Target, a VRR-NUC domain protein from Dialister invisus: MQVVKHSERDAEKLLVSKIKKLGGRAYKFTSPGSAGVPDRIIILPGGYVEFVEMKSETGMLSVLQKICISHLRSLGCHVEVLYGAKDVDTYVTRVKKMIKNGGAV

Starting design, a 76-residue minibinder: MSPGLERALAAYAELLLFVMELMIREGNPEIYEEVEAMFRRYVPLLEPRVRRRALRRYRRLRRRFRRMVRRQARRR

Folding the sequences together gives this model.
Amino acid sequence: MQVVKHSERDAEKLLVSKIKKLGGRAYKFTSPGSAGVPDRIIILPGGYVEFVEMKSETGMLSVLQKICISHLRSLGCHVEVLYGAKDVDTYVTRVKKMIKNGGAV
Amino acid sequence: MSPGLERALAAYAELLLFVMELMIREGNPEIYEEVEAMFRRYVPLLEPRVRRRALRRYRRLRRRFRRMVRRQARRR
Repeated sequence: MQVVKHSERDAEKLLVSKIKKLGGRAYKFTSPGSAGVPDRIIILPGGYVEFVEMKSETGMLSVLQKICISHLRSLGCHVEVLYGAKDVDTYVTRVKKMIKNGGAV
Repeated sequence: MSPGLERALAAYAELLLFVMELMIREGNPEIYEEVEAMFRRYVPLLEPRVRRRALRRYRRLRRRFRRMVRRQARRR
């Protein structure tokens, strides 16, 4: 538990920092983990919006989290689940290319 | 506010209402109340027409929630 929370927090800080560097913003919803809803909304240049669920490298989605993610996707939302700093780096790389290409995803 | 953000906030409100309804069906008042607090915090950010629709659904869910709580109390 302790190690998992620290790793997740470090990855969150990395995400926020890198998104800001791209000219985007990362809002955090105040959300208890038991609610299952994604706690980050990422706003990117061009008006693109994505929901993000941050997990540690070893984290797992709860059943309620999976249901919530599926529901958001059924509404047409972009939802990413990022496991640790490596997934953050991969995500930011894709987003950076998307921004440079005028939002083609 | 950008159209993308407006749509995302509307979808998030829909998700919160969905989870509230699910928790009523599951009989879980603790998670319902946590999600209700989130909904109340973020509903003012919605576009007025979307906000009105969300609040109508929320009022119906709140009535269902109160019935569920009363039913649980009677079973004790």

The site combines a largely hydrophobic patch of the target's strands (I43, V49, F51), a helical face (I67, C68, H71, L72, L75) and a loop running from F29 to P38. The binder's first helix lies across the strands and helical face and reaches the loop, while its second helix follows the loop. All structures and effects come from comparing computed models, and none is measured. Each design applies edits to the reference, the best binder up to that point, beginning with the starting sequence.

The first design carries M38I, replacing a second-helix methionine that packs against target S31, P32 and V37. The predicted result is a large loss in affinity. The isoleucine only grazes target T30, and binder Y12 loses its hydrogen bond to the backbone of target P38. In these surroundings, a shorter, branched side chain apparently cannot cover for the flexible methionine.

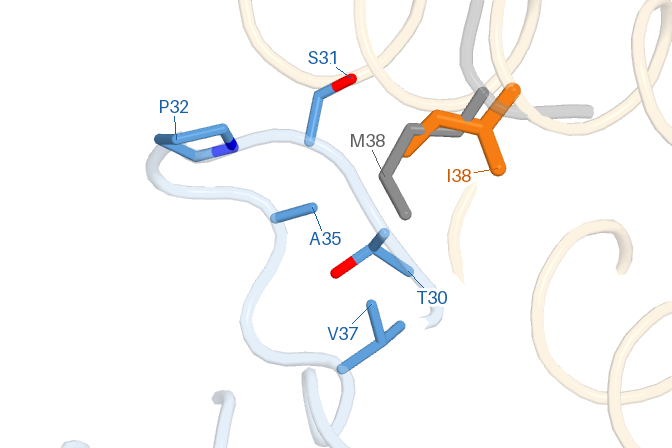
M38I beside target T30, S31, P32 and V37, with the old side chain gray, the new one orange and target residues blue. Each close-up shows one of several predicted models, with close polar atoms joined by dashes; some don't hold up in repeat predictions, and the text doesn't count them.

I31V shortens a second-helix residue that rests on target S34. This form is predicted to perform on a par with the reference, which is retained. The valine keeps only a faint contact with target S34, suggesting that the original packing contributes little.

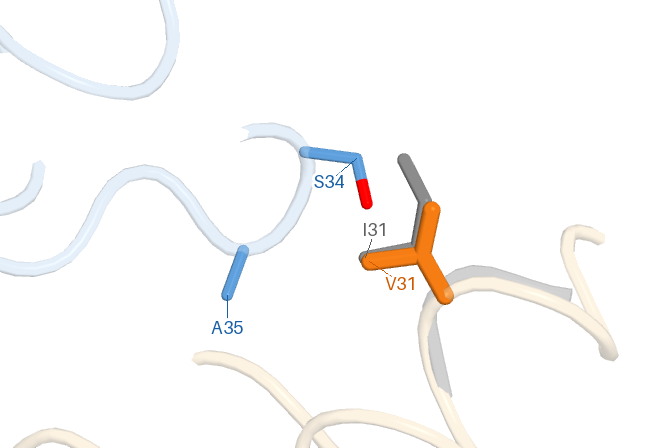
I31V beside target S34 and A35.

The next design combines A8V, F18Y and M38N. Binder A8 sits against target V49 and F51, binder F18 against target I67 and H71, and binder M38 against the target loop. With these edits, binding is expected to be much looser. The model finds no reliable placement for the binder. Crowding at position 8 or added polarity at 18 and 38 could be responsible, but the effects cannot be separated.

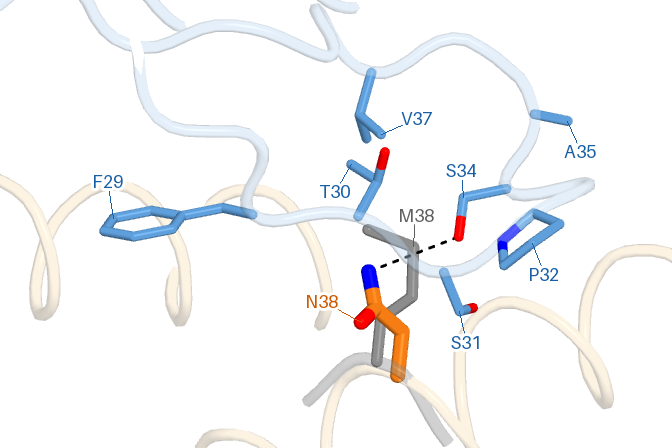
M38N beside target F29, S31, P32 and V37.

L5F, L16S and E34G change both helices. Binder L5 touches target I43, binder L16 touches target V37, and binder E34 packs on target P32 and hydrogen-bonds to target S34. Computed binding is much weaker. The phenylalanine reaches target Y27, F29 and I43, but the serine has no stable contact and the glycine barely meets the loop. Binder Y42 also loses its hydrogen bond to the backbone of target T30. These losses plausibly outweigh the added packing, including some by binder Y12 and M38.

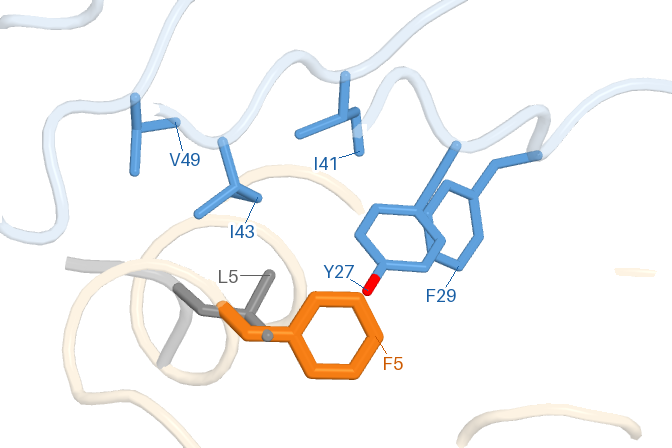
L5F beside target Y27, F29 and I43.

L16P alone replaces the first-helix leucine that lies on target V37. Predicted affinity is sharply reduced, and no dependable bound arrangement emerges. Proline lacks the backbone amide hydrogen that a helix needs, so it probably distorts the first helix as well as removing a hydrophobic contact.

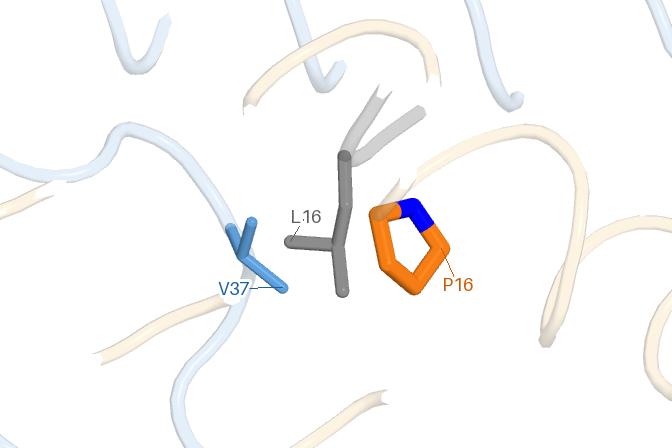
L16P beside target V37.

M38I, R41Q and Y42V together alter the second helix. Binder M38 packs on target S31, P32 and V37, and binder R41 just brushes target T30. Binder Y42 lies on target F29 and hydrogen-bonds to the backbone of target T30. Modelled engagement of the target intensifies, and this design becomes the reference.

Binder I38, Q41 and V42 now all pack on target F29, and the glutamine hydrogen-bonds to both the backbone and side chain of target T30. Binder Y12 keeps its hydrogen bond, although binder E34 loses the one to target S34. Since M38I alone is unfavorable, its effect evidently depends on its neighbors. Removing the bulky tyrosine may let the helix settle differently around target F29, but no single edit can be credited.

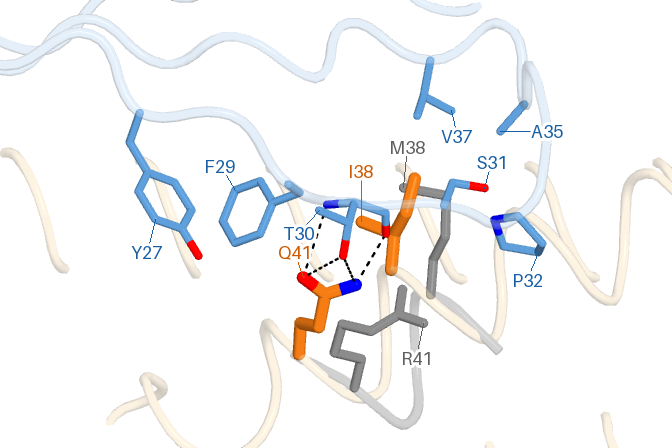
M38I and R41Q beside target F29, T30 and S31.

The following design carries E34D, V35A and Q41R. In the reference, binder E34 packs on target G33 and A35 and makes a backbone hydrogen bond to target S31. Binder V35 skims target A35 and V37, and binder Q41 engages target F29 and T30. The models indicate no real difference in affinity, so the reference stands. The aspartate packs only on target A35, which the new alanine barely reaches. The arginine packs on target F29 and hydrogen-bonds to its backbone, perhaps partly replacing the bonds to target T30.

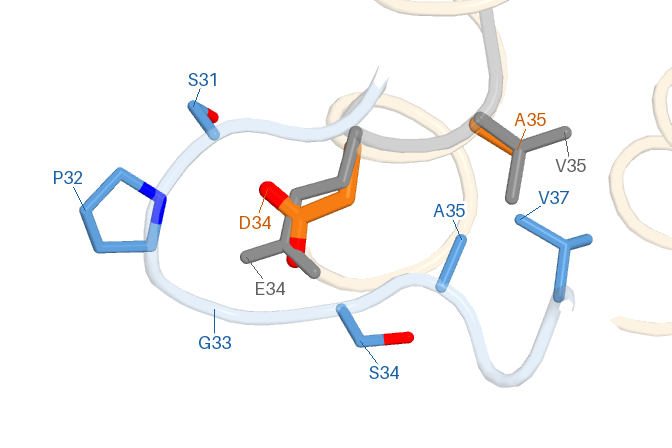
E34D and V35A beside target S31, G33 and A35.

E34D is then made alone, shortening the glutamate that meets target S31, G33 and A35. This form is predicted to outperform the reference and replaces it. The aspartate hydrogen-bonds to the backbone of target G33 and packs along target G33, S34 and A35. Binder V35 and A37 gain packing on target A35 and S31, respectively, while binder Q41 keeps only its bond to the backbone of target T30. The charge is unchanged, so a closer fit to the loop is the likely benefit. In the preceding design, V35A, Q41R or both apparently offset it.

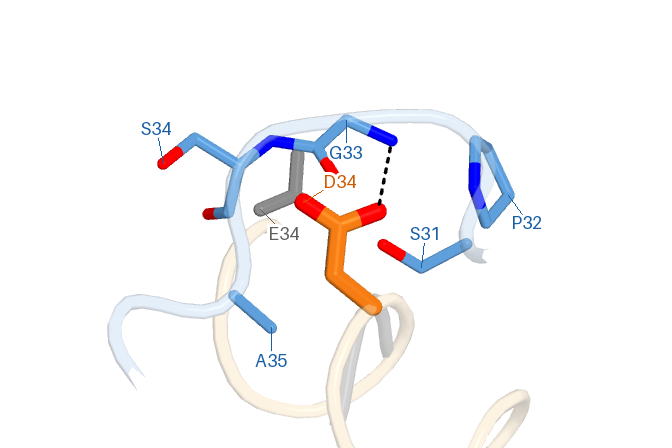
E34D beside target G33, S34 and A35.

A11I, Y12H and Q41L are applied to this new reference. Binder A11 touches target L75, and binder Q41 meets target F29 and T30. Binder Y12 packs among target F29, P38, F51 and L72 and hydrogen-bonds to the backbone of target P38. Introducing these edits gives much looser predicted binding, with no trustworthy placement. Histidine is shorter and more polar than tyrosine, and leucine has no side-chain hydrogen bonds to offer. Either change, or the added bulk at position 11, could contribute.

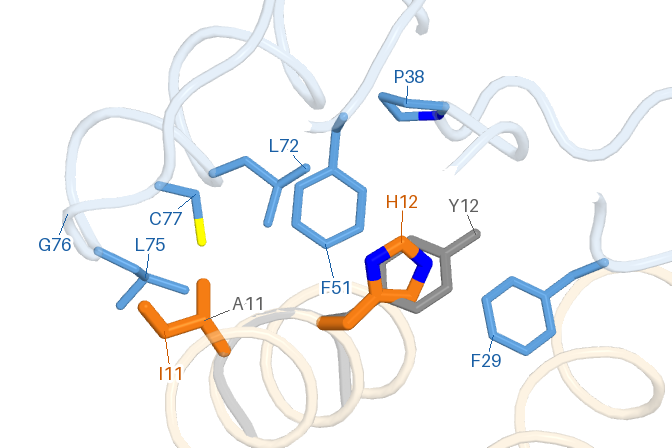
Y12H and A11I, laid onto the reference's pose, beside target P38, F51, L72 and L75.

Another design combines L16I, I31V and D34S. Binder L16 lies on target V37, binder I31 now lies on target L64, and binder D34 grips target G33 through A35. The computation gives weaker binding. The isoleucine makes no lasting contact, the valine only brushes the target, and the serine packs on target A35 without the hydrogen bond to target G33. I31V was neutral earlier, which points toward the other edits, although position 31 had a different partner then.

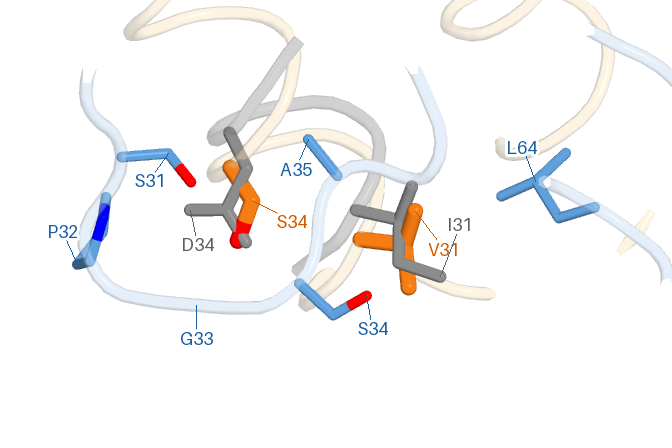
D34S and I31V beside target G33, S34, A35 and L64.

L5W, A11S and Y12H all fall in the first helix. Binder L5 packs on target I43 and V49, binder A11 on target L75, and binder Y12 spans the target's loop, strand and helix. Expected affinity is greatly reduced, and the complex cannot be modelled with confidence. Y12H recurs here, consistent with a need for tyrosine, but an oversized tryptophan or a polar serine against hydrophobic residues could also explain the result.

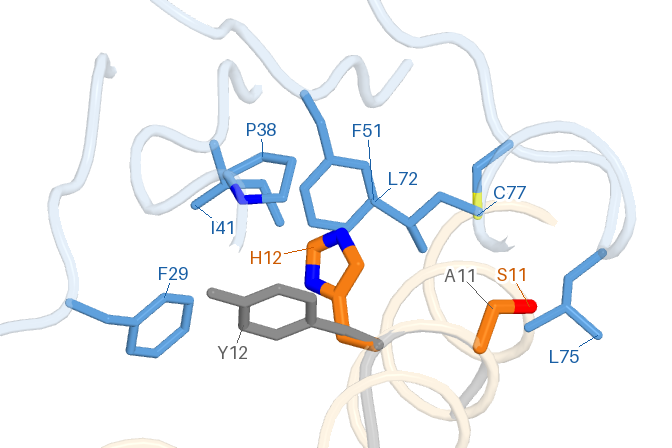
Y12H and A11S, laid onto the reference's pose, beside target P38, F51, L72 and L75.

The next edits are F18Q, Q41S and V42T. Binder F18 covers target I67 and H71, binder Q41 and V42 rest on target F29, and the glutamine also bonds to the backbone of target T30. Predicted engagement wanes steeply, leaving the binder without a well-defined position. Losing the aromatic ring, shortening residue 41 and adding a hydroxyl at 42 may together weaken packing on both helices.

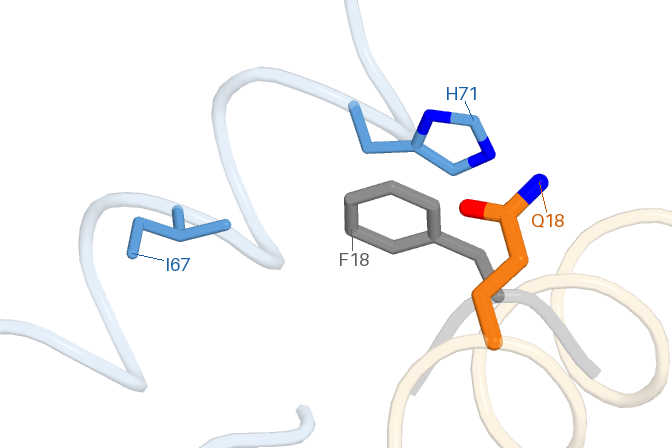
F18Q beside target I67 and H71.

L9H, A37L and I38T follow. Binder L9 is marginally in touch with target F29 and I41, binder A37 packs on target S31, and binder I38 packs on target F29 and S31. The prediction is a large loss in affinity. The histidine stays peripheral, the leucine finds no steady partner, and the threonine retains only target F29. Binder D34 also loses its hydrogen bond to target G33. A larger residue at 37 and a smaller, polar one at 38 may unseat the second helix from the loop.

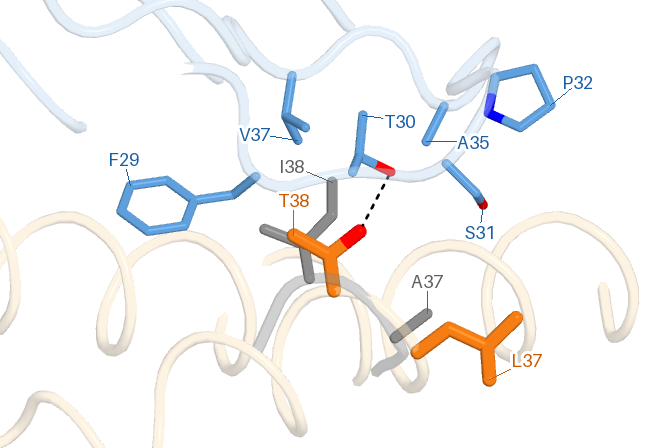
I38T and A37L beside target F29 and S31.

A further design carries L9K, V19F and Q41E. Binder L9 lightly touches target F29 and I41, binder V19 lightly touches target V37, L64 and C68, and binder Q41 meets target F29 and T30. This form is predicted to perform far worse than the reference, and its placement is uncertain. New charges near target F29 or crowding by the phenylalanine are possible causes, with no contacts available to distinguish them.

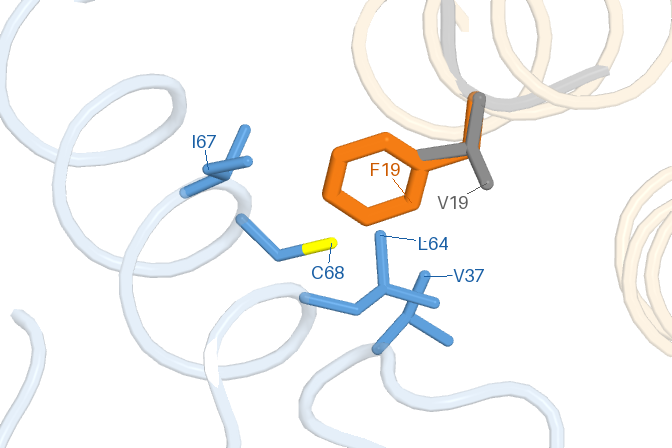
V19F, laid onto the reference's pose, beside target V37, L64 and C68.

L15V shortens a first-helix leucine that packs on target V37, C68, H71 and L72. With this edit, modelled binding holds steady, and the reference is kept. The valine retains the contacts with the target helix but loses target V37. Binder Y12 shifts from target L72 to V37, and binder V19 packs on target L64, so neighboring residues appear to compensate.

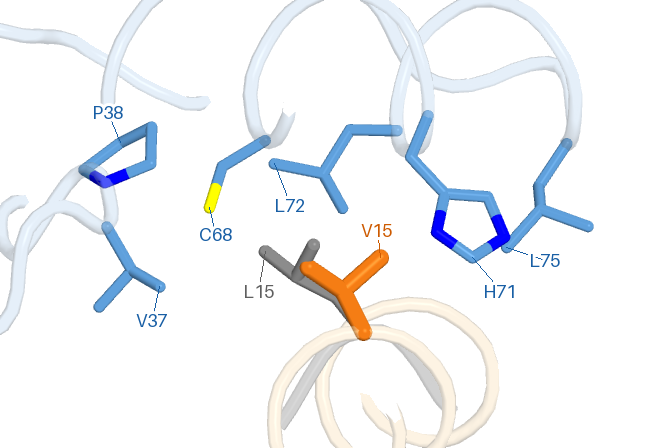
L15V beside target V37, C68, H71 and L72.

F18S, I38N and Q41V are made together. Binder F18 lies on target I67 and H71, binder I38 on target F29 and S31, and binder Q41 against target F29 and T30. Computed binding is much weaker, with no credible bound arrangement. Polar residues replace hydrophobic ones on both helices and position 41 loses its amide, any of which might account for the decline.

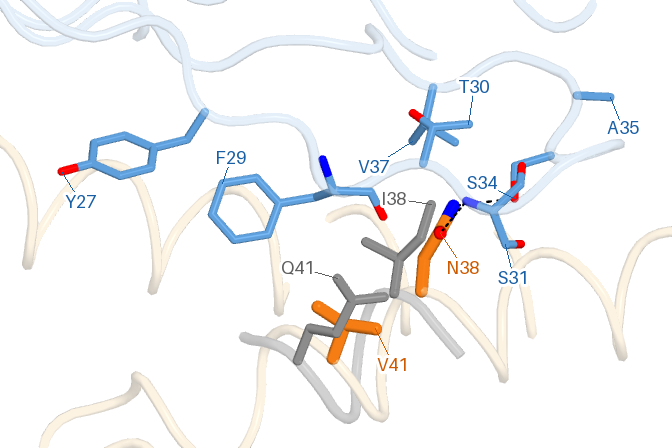
I38N and Q41V beside target F29, T30 and S31.

D34Y replaces the aspartate that packs on target G33, S34 and A35 and hydrogen-bonds to the backbone of target G33. Predicted affinity is essentially unchanged, and the edit is not carried forward. The tyrosine lacks that bond but spreads over target P32 through A35, while binder Q41 regains a hydrogen bond to the side chain of target T30. Broader packing seems able to stand in for the aspartate's bond, so a negative charge appears unnecessary.

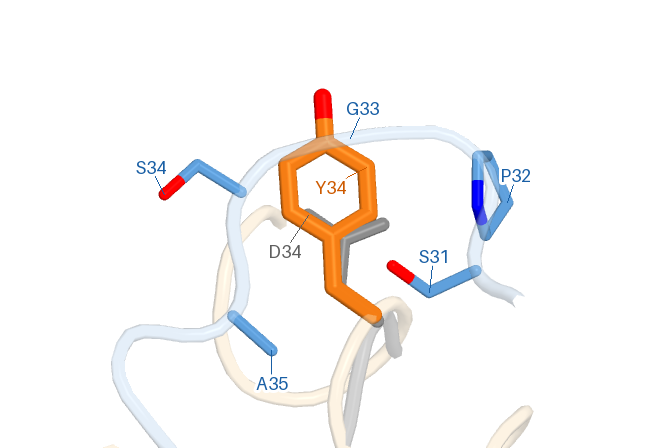
D34Y beside target P32, G33, S34 and A35.

The best design overall carries E34D, M38I, R41Q and Y42V. It has a confidently modelled interface and is predicted to bind far better than the starting design.

Final sequence: MSPGLERALAAYAELLLFVMELMIREGNPEIYEDVEAIFRQVVPLLEPRVRRRALRRYRRLRRRFRRMVRRQARRR

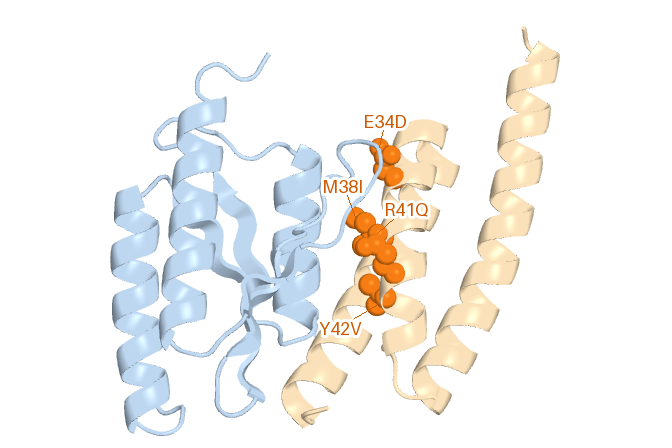
The final complex, with the target pale blue, the binder pale orange and side chains that differ from the start shown as orange spheres.

The predictions favor a largely hydrophobic first helix. Binder L5 and A8 cover the target's strands, and binder A11, L15 and F18 cover its helical face, with valine tolerated at 15. Binder L16 rests on target V37, while binder Y12 combines aromatic packing with a hydrogen bond to the backbone of target P38. Most of these preferences rest on contacts and combined edits, so their individual weights are uncertain.

On the second helix, the predictions favor a close fit to the target loop. Binder I38, Q41, V42 and L45 surround target F29, and the glutamine's amide bonds to the backbone of target T30. Position 34 suits either aspartate, which bonds to the backbone of target G33, or tyrosine, which covers the same turn. Binder A37 offers a small side chain to target S31.

The models argue against proline at binder position 16 and against M38I without its accompanying edits. More tentatively, they disfavor histidine at 12, polar residues at 18 and 38, glycine or serine at 34, and added bulk in place of the alanines at 8, 11 and 37.